Questions and answers on a nanobody against methionyl-tRNA formyltransferase

The target is methionyl-tRNA formyltransferase from Bacillota, possibly a single domain of it: MNIEIEPLFTERVDFDTFSKSDLRAVKIVNCEEVPKSSKLLKFTLDDGTNDERIILSGIKEFYRPEELIGKNVIAILNLPPRNMMGMESNGMLLSFECKVDGKEIVKLSFIDDGVIPGSKLY
The starting design is a nanobody, numbered sequentially along its chain: DVQLVESGGGLVQPGGSLRLSCAASGDISSFHDVGWYRQAPGKQRELVATIYRSGGTWYADSVKGRFTISRDNAKNTVYLQMNSLRPEDTAVYYCNAVVGSPIDDREDYWGQGTLVTVSS

In silico complex, binder last:
């Protein structure tokens, strides 16, 4: 079994640069396939505000929508918005990635049910 | 679109060396990773070595210590130096580049392959 994991860093980052990333717990309140996309799932997220947050993520081949609803994950919220399949995606869900025997393995950053949506990750 | 062109394959005796090149039409310093895969007749394609944007490298156990992946950003080229070649290294070698996020907007590009034959 050949396991490929990206090696650890070659350059250090200062704390000020790290701190600019707005990393939060978010709750998946809805998840659905994107019509005519083989890769995208559309996530409706509770980010701790009164507004629903929409993020699209290319993890359809790794998960079915019904298994994700109600889960808490980590997202970066302050990336510039992106247009994907005619929809605006505001942020990015964080995932772990490696390869086993050349096949990509992707896992979302599931977190404890007790973490309050909108809580900041340090 | 990114185009990848492999070169440097050929016939070599066991114990010999070859250097493969993967020339890219795009700026390789912006790629997430570039990998070398190989496929022997009747076998599944297997990952051999990867170089990441960070400069980190990974090698399959079957080639570790014999193969070295490197890149030259100025030439937009990734190299695979293959030393101590064995008959079981015989395969078509393919270059693969991953552009964008490996998760959200991954785009994979493949070269056409270059044949390496190791035989006496």
């Amino acid at each position: 079994m050949n396991i490929e994991i990206e090696p650890l860093f070659t350059e250090r980052v200062d704390f000020d640069t790290f701190s600019k990333s707005d990393l939060r717990a978010v709750k998946i309140v809805n998840c659905e396939e994107v019509p005519k996309s083989s890769k995208l799932l559309k996530f409706t997220l509770d980010d701790g505000t009164n507004d629903e947050r929409i993020i699209l993520s290319g993890i359809k081949e790794f998960y079915r929508p019904e298994e994700l609803i109600g889960k808490n994950v980590i997202a970066i919220l302050n990336l510039p918005p992106r247009n994907m399949m005619g929809m605006e995606s505001n942020g990015m869900l964080l995932s772990f990635e490696c390869k086993v025997d050349g096949k990509e393995i992707v896992k979302l950053s599931f977190i404890d049910d007790g973490v309050i949506p909108g809580s900041k990750l340090y | 679109d990114v185009q990848l062109v492999e070169s440097g394959g050929g016939l070599v005796q066991p114990g010999g060396s070859l250097r493969l090149s993967c020339a890219a039409s795009g700026d390789i310093s912006s790629f997430h990773d570039v990998g070398w895969y190989r496929q022997a007749p009747g076998k599944q394609r297997e990952l051999v070595a990867t170089i990441y944007r960070s400069g980190g490298t990974w090698y399959a156990d079957s080639v570790k210590g014999r193969f070295t992946i490197s890149r030259d950003n100025a030439k937009n080229t990734v190299y695979l130096q293959m030393n101590s070649l064995r008959p079981e290294d015989t395969a078509v070698y393919y270059c693969n580049a991953v552009v964008g996020s490996p998760i959200d907007d991954r785009e994979d590009y493949w070269g056409q392959g270059t044949l390496v034959t190791v035989s006496s």

Structures and outcomes here are all computed, not measured: each verdict on binding reflects how well the interface scores in a predicted structure.

1. What do P102A + I103S do, side by side in CDR3? The pair ranks about level with the starting design, which therefore remains the working design. Originally Pro102 makes only slight contact with the target's Glu104, while Ile103 rests against its Val106. In the new model, Ala102 bonds through its backbone to the target's Gly58 and Glu97 and touches Val106. Ser103 reaches the backbone of Leu93 with its side chain and Ser57 with its own backbone. The binder's Asp105, however, loses its salt bridge with the target's Arg82, and the gains and losses may roughly cancel.

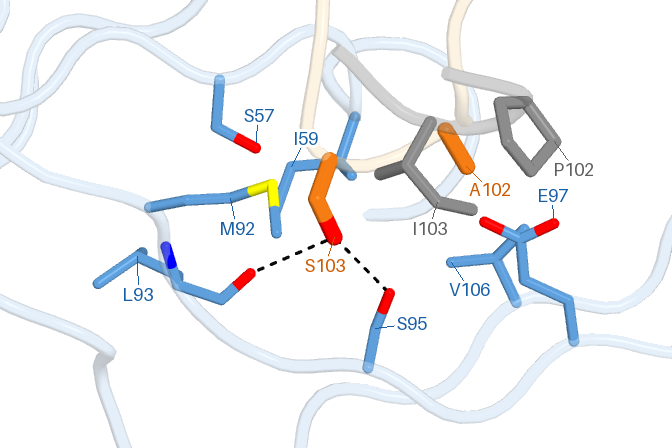
Close-up of P102A + I103S, with the old side chains in gray, the new ones in orange and target residues, including Ser57, Leu93, Glu97 and Val106, in blue. Throughout, dashed lines are the polar contacts of just the one model drawn; the discussion ignores those that don't recur across predictions.

2. What if H32Y in CDR1 is combined with P102W + E107G in CDR3? This step is predicted to diminish binding sharply, and the working design stays unchanged. The model finds no reliable placement for the variant, so it has no new contacts to read. Beforehand, His32 and Pro102 only graze the target's Glu6 and Glu104, and Glu107 has no lasting contact. Little is lost on paper, then; the bulk of Trp102 is one possible cause, but the three replacements cannot be separated.

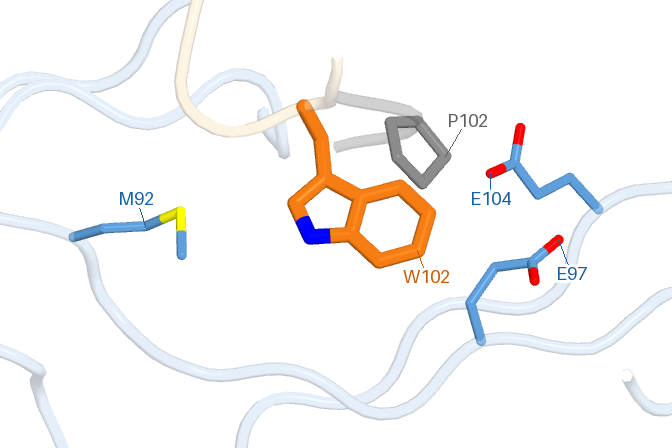
P102W laid onto the earlier design's pose, near the target's Met92, Glu97 and Glu104.

3. How does the design respond to G56D in CDR2 together with D104N + D105S in CDR3? It ranks far lower, and none of the three is kept. In the working design Asp105 forms a salt bridge with the target's Arg82, Asp104 lies against Met92, and Gly56 sits at the edge of Pro7. The variant has no dependable pose. Asn104 and Ser105 are both uncharged, so a likely factor is that no acid is left at these two positions to pair with Arg82, though G56D may share the blame.

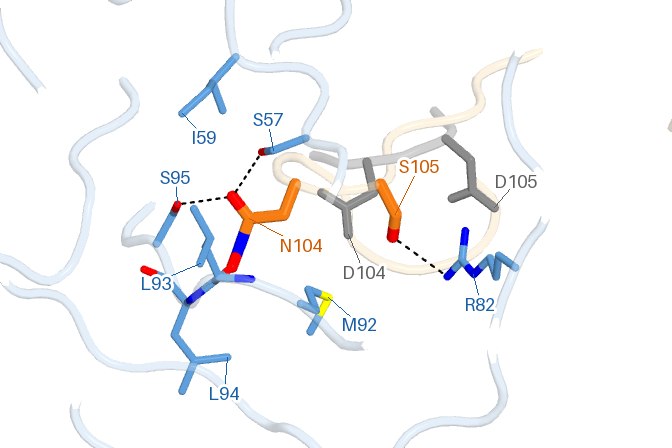
Close-up of D104N + D105S, with target residues including Arg82, Met92 and Leu93.

4. Can CDR2 take G56F + T57S? The calculation strongly disfavors the pair, so the working design is kept. Gly56 and Thr57 each make only marginal contact with the target's Pro7, and the variant's position on the target cannot be predicted with confidence. T57S is a mild change, whereas G56F puts a large ring where there was no side chain at all. Crowding is a reasonable guess, but the contacts do not prove it.

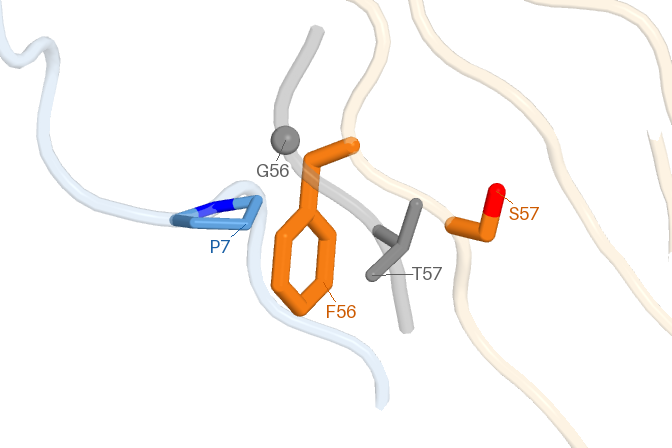
Close-up of G56F + T57S beside the target's Pro7.

5. What follows from T50N + S54L + G56D, all in CDR2? Predicted binding falls a long way, and the working design does not change. Before the step, Thr50 hydrogen-bonds to the target's Glu4, the backbone of Ser54 bonds to Thr10, and Gly56 lies near Pro7. No trustworthy arrangement replaces these contacts. Asp56 would add negative charge close to a stretch of target that already carries Glu4 and Glu6, which may hurt, but the step does not single it out.

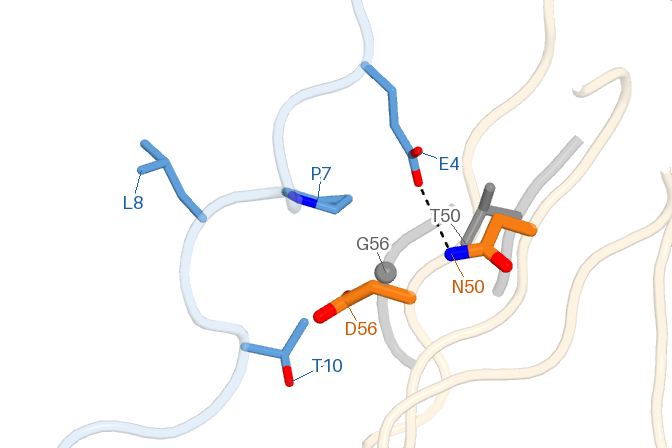
Close-up of T50N + G56D, with target residues Glu4, Pro7, Leu8 and Thr10.

6. What does Y52E in CDR2 do when P102A in CDR3 comes with it? The two rank far below the working design and are dropped. Tyr52 hydrogen-bonds to the target's Glu4 and lies against Glu6 and Pro7, while the variant gives no settled pose. P102A was tolerated alongside I103S in step 1, so suspicion falls on Glu52: its negative charge would face two target glutamates and probably be repelled.

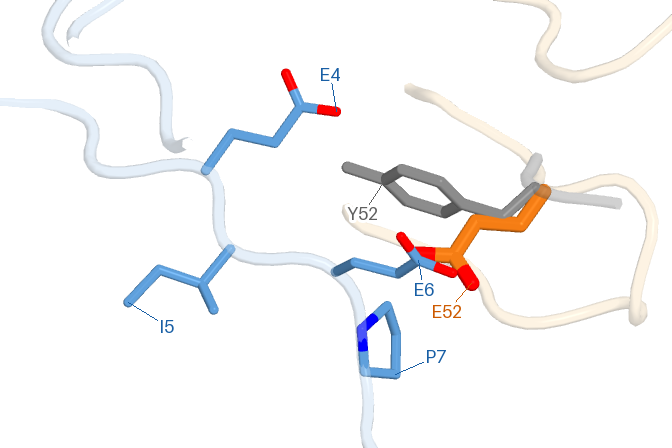
Y52E laid onto the earlier design's pose, near the target's Glu4, Ile5, Glu6 and Pro7.

7. Do I103Y + D104N, neighbors in CDR3, change the ranking? Hardly: the variant comes out about even, and the working design is retained. Ile103 had touched the target's Val106, and Asp104 its Met92. Now Tyr103 lies against Leu79, Arg82 and Met92, and Asn104 hydrogen-bonds to Arg82. Elsewhere, the binder's Ser54 bonds to Glu6 and its Glu107 forms a salt bridge with Lys39. Different contacts seem to do a similar amount of work.

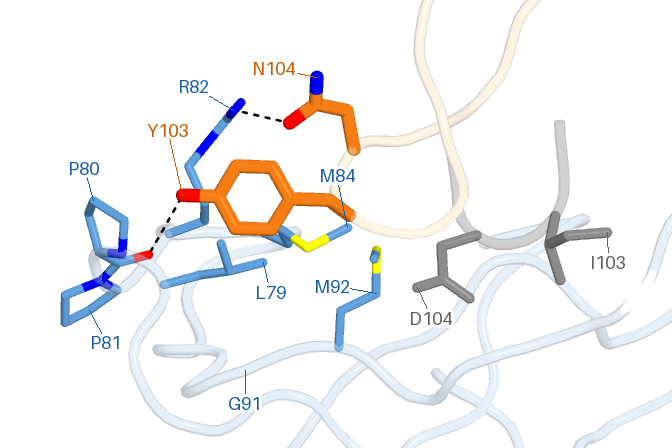
Close-up of I103Y + D104N, the old binder laid onto the new pose, with target residues including Leu79, Arg82 and Met92.

8. What becomes of the interface with Y52A in CDR2 and I103V + R106D in CDR3? The step is predicted to diminish binding by a large margin, and the working design stands. Tyr52 loses its ring and with it the contacts to the target's Glu4, Glu6 and Pro7. Arg106 has a salt bridge with Glu104, though it also sits near the like-charged Lys99. R106D would turn that attraction to Glu104 into repulsion, a plausible reason for the drop. With no confident model and three replacements at once, the cause stays open.

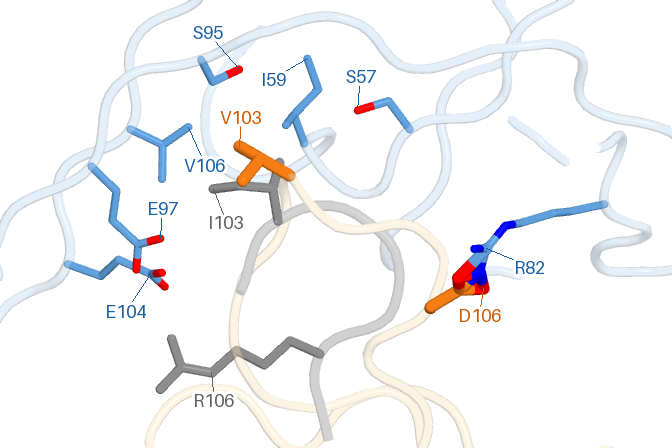
Close-up of I103V + R106D, with target residues including Arg82, Glu97, Glu104 and Val106.

9. And Y52F in CDR2 with I103S + D105Y in CDR3? This combination ranks higher, and all three replacements carry forward into a new working design. Phe52 gives up the hydrogen bond to the target's Glu4 but still lies against Glu4, Glu6 and Pro7. Ser103 hydrogen-bonds to Ser95 and to the backbone of Leu93, while its own backbone bonds to Ser57. Tyr105 trades the salt bridge with Arg82 for contact with Leu40. The binder's His32 and Ser54 also gain bonds to Glu97 and Glu6, and Pro102 now meets Val106. The polar contacts of Ser103 may help, but credit belongs to the group.

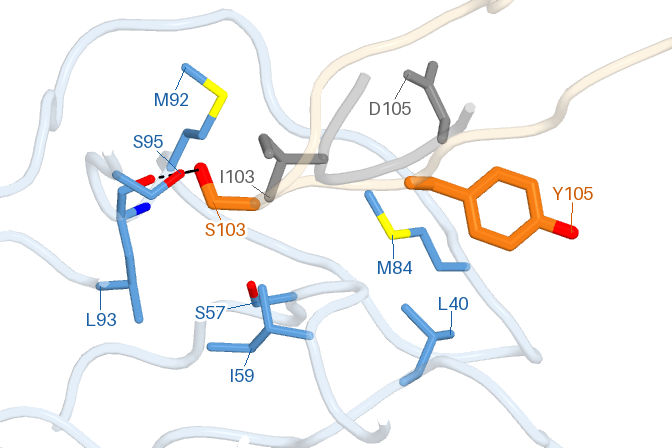
Close-up of I103S + D105Y, with target residues including Leu40, Ser57, Leu93 and Ser95.

10. How does CDR2 fare with S54D + T57V + W58G? Far worse by the calculation, so the working design is left alone. Trp58 spreads over the target's Asn2, Ile3 and Glu4 and hydrogen-bonds to the backbone of Ile3. Ser54 bonds to Glu6 through its side chain and to Thr10 through its backbone; Thr57 only skims Pro7. The variant cannot be placed reliably. Glycine has no side chain to replace the broad aromatic surface of Trp58, which probably matters, although Asp54 near Glu6 is a second suspect.

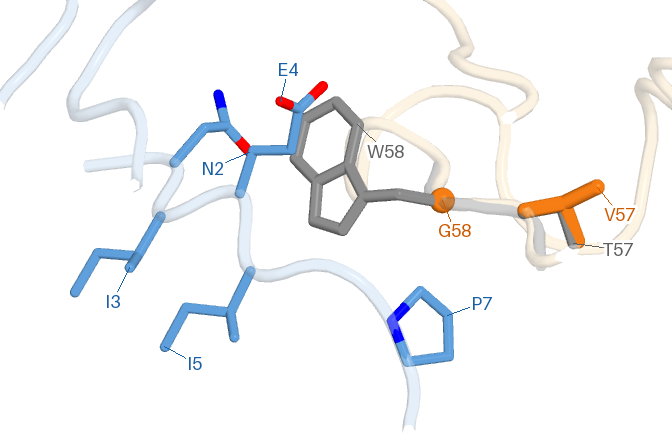
T57V + W58G laid onto the earlier design's pose, near the target's Asn2, Ile3, Glu4 and Pro7.

11. What about F52L + S54P in CDR2 with S103A in CDR3? They rank much lower together, and the working design holds. Phe52 had lain against the target's Glu4, Glu6 and Pro7, Ser54 had bonded to Glu6 and Thr10, and Ser103 had reached Ser57, Leu93 and Ser95. The model offers no firm pose in exchange. Proline and alanine both lack the hydroxyl that serine uses for side-chain hydrogen bonds, so lost polar contacts are a likely part of the story.

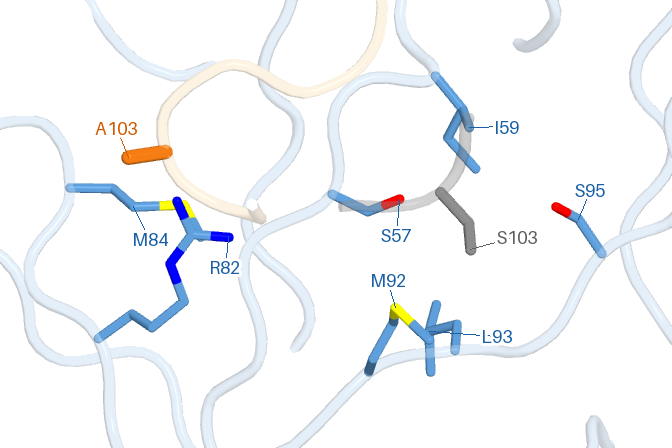
S103A laid onto the earlier design's pose, near target residues including Ser57, Leu93 and Ser95.

12. Does S54D in CDR2 work alongside V98L at the start of CDR3? Predicted binding drops heavily, and neither replacement is adopted. Ser54 hydrogen-bonds to the target's Glu6, and its backbone bonds to Thr10; Val98 has no stable contact with the target. No clear binding arrangement emerges. An aspartate beside Glu6 would set two negative charges against each other, which may explain the fall, but this step alone cannot clear V98L.

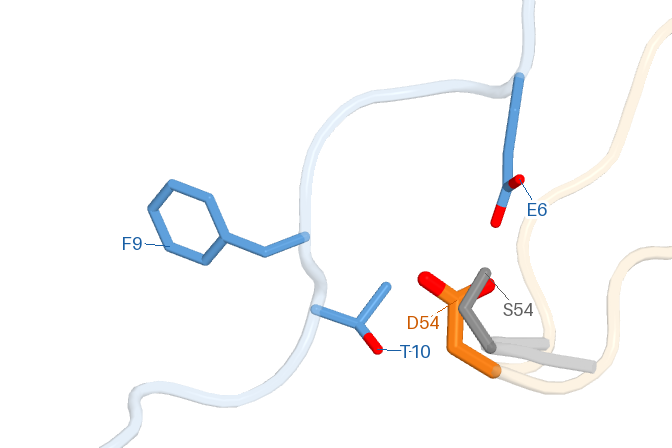
S54D laid onto the earlier design's pose, near the target's Glu6, Phe9 and Thr10.

13. What do T50L + G56D + W58R do to CDR2? They are strongly disfavored, leaving the working design in place. Thr50 both touches and hydrogen-bonds to the target's Glu4, and Leu50 has no polar group to repeat that bond. Trp58 covers Asn2, Ile3 and Glu4, while Gly56 lies just beside Pro7. Arg58 might be expected to attract Glu4, yet no confident pose appears. Losing the Thr50 bond is one reasonable explanation among several.

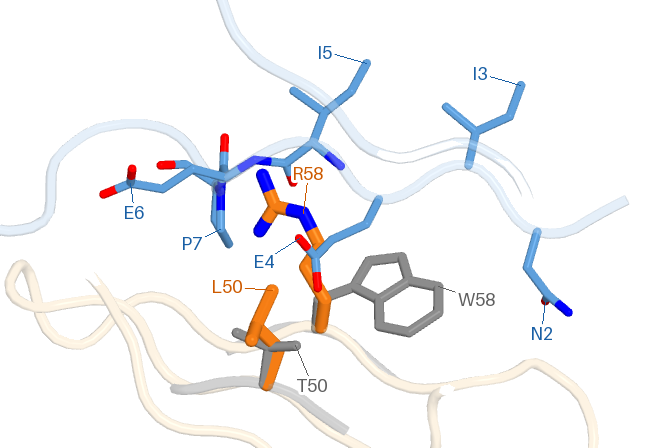
T50L + W58R laid onto the earlier design's pose, near target residues including Asn2, Ile3 and Glu4.

14. Is T50Y + T57E any different for CDR2? The prediction is again a steep loss, and the working design remains. Thr50 makes its contact and hydrogen bond with the target's Glu4, and Thr57 sits lightly by Pro7. The variant's pose is too uncertain to show what takes their place. Tyr50 keeps a hydroxyl but is much larger, and Glu57 adds negative charge to an already acidic neighborhood; either could be at fault.

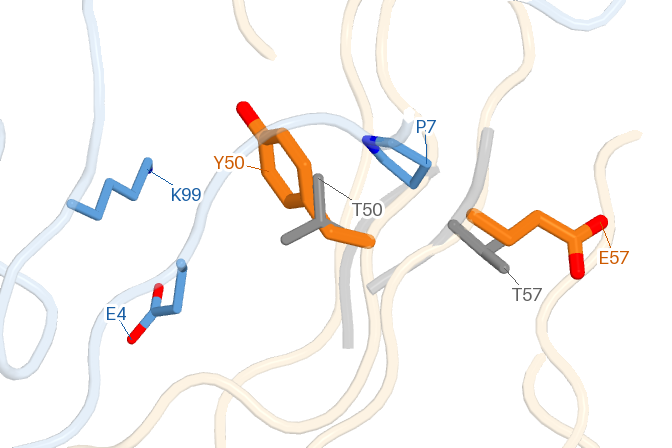
Close-up of T50Y + T57E, with the target's Glu4, Pro7 and Lys99.

15. What do S101P + P102A bring to CDR3? The calculation favors them, and both join the working design. Ser101 had scarcely met the target's Met92, whereas Pro101 now rests against it. Ala102 keeps contact with Val106 and bonds through its backbone to Gly58 and Glu97. There are costs: the binder's His32 loses its hydrogen bond to Glu97, and Arg106 loses its salt bridge there while touching Gly58. The nonpolar match of Pro101 with Met92 may help, but the two replacements arrive together.

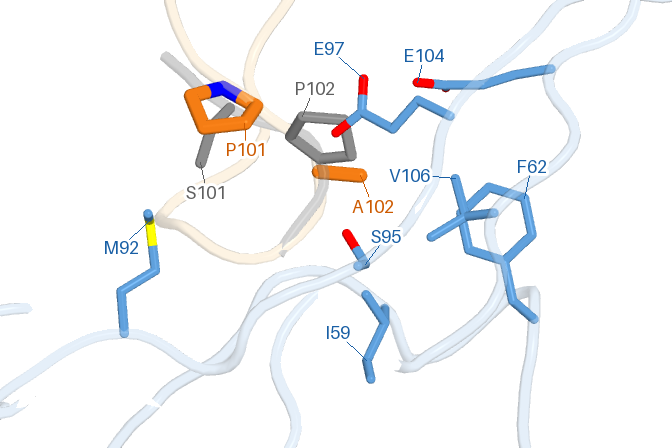
Close-up of S101P + P102A, with target residues including Met92, Glu97 and Val106.

16. How do T50R + T57I in CDR2 and D104Y in CDR3 perform? They rank far lower, and the working design is unchanged. Asp104 has a salt bridge with the target's Arg82, a backbone bond to Gly58 and contact with Met92. Thr50 bonds to Glu4, and Thr57 brushes Pro7. Arg50 should suit Glu4 by charge, yet the variant has no credible pose. Tyr104 cannot form the salt bridge with Arg82, and position 105 is already tyrosine, so missing negative charge is a fair inference.

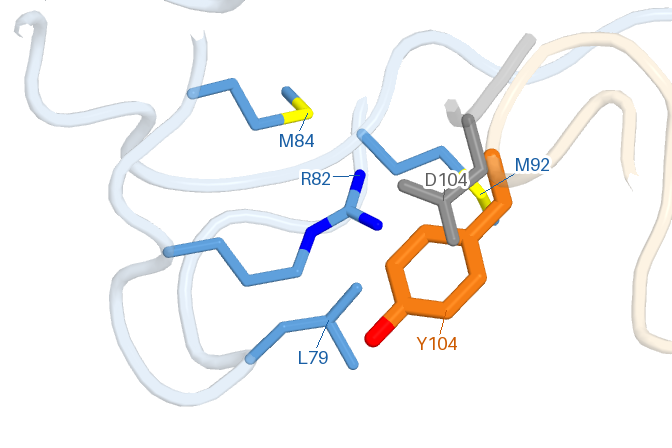
Close-up of D104Y, with the target's Leu79, Arg82, Met84 and Met92.

17. What does V98L do by itself in CDR3? It is predicted to boost binding, and it enters the working design. Val98 had no steady partner; Leu98 makes slight contact with the target's Lys99 and Glu104. Around it, the binder's His32 regains its bond to Glu97, Ala102 also touches Glu97, and Tyr105 meets Lys39 while giving up Met84. Arg106 lets go of Gly58. As the only replacement, V98L earns the credit, perhaps because the larger nonpolar side chain subtly resettles the loop.

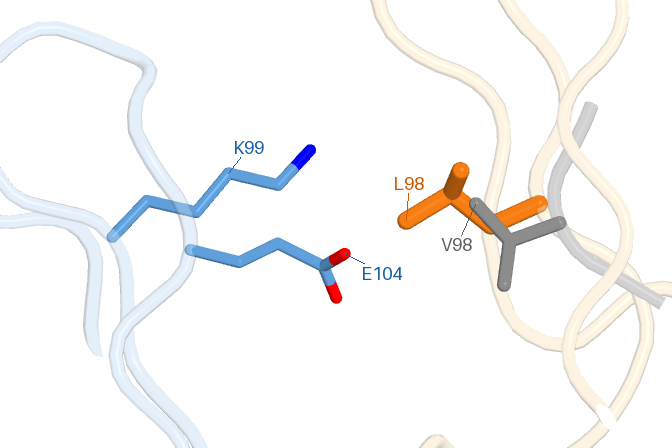
Close-up of V98L, with the target's Lys99 and Glu104.

The working design is now the best overall, and ranks far above the start. It carries Y52F, V98L, S101P, P102A, I103S and D105Y: DVQLVESGGGLVQPGGSLRLSCAASGDISSFHDVGWYRQAPGKQRELVATIFRSGGTWYADSVKGRFTISRDNAKNTVYLQMNSLRPEDTAVYYCNALVGPASDYREDYWGQGTLVTVSS

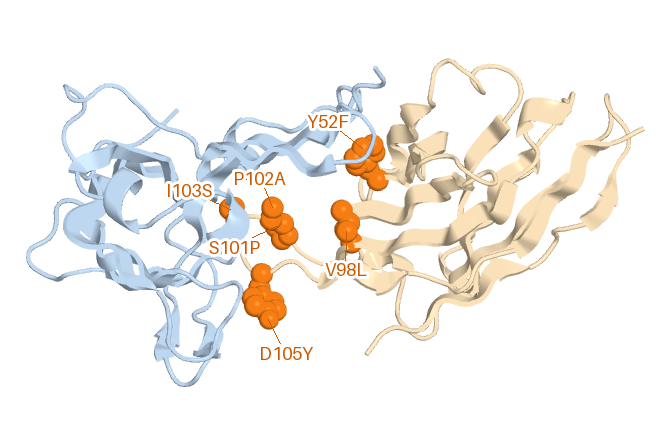
The whole final complex, with the target in pale blue, the binder in pale orange and the side chains that differ from the start as orange spheres.

So what does this target want from a binder? Along its Asn2 to Pro7 stretch, the predictions favor an aromatic residue at position 52, Trp58 kept as it is, and small polar residues at Thr50 and Ser54. Every replacement tried at 50, 54, 56, 57 or 58 belonged to a step that ranked far lower, though always in company, so no single one is proven harmful. Extra negative charge near the target's Glu4 and Glu6 looks especially risky, while adding arginine at 50 or 58 brought no rescue.

In CDR3, the predictions favor Pro101 against Met92, a small residue at 102, and Ser103 for its hydrogen bonds to Leu93 and Ser95. Arg106 suits the acidic Glu97 and Glu104. Position 105 accepts tyrosine when Asp104 remains to pair with Arg82; both steps that left no acid at 104 or 105 fell sharply, though other replacements came with them. Leucine at 98 has the clearest support, because it was tested alone. The safest course is to keep the CDR2 contacts intact and adjust CDR3 with modest changes.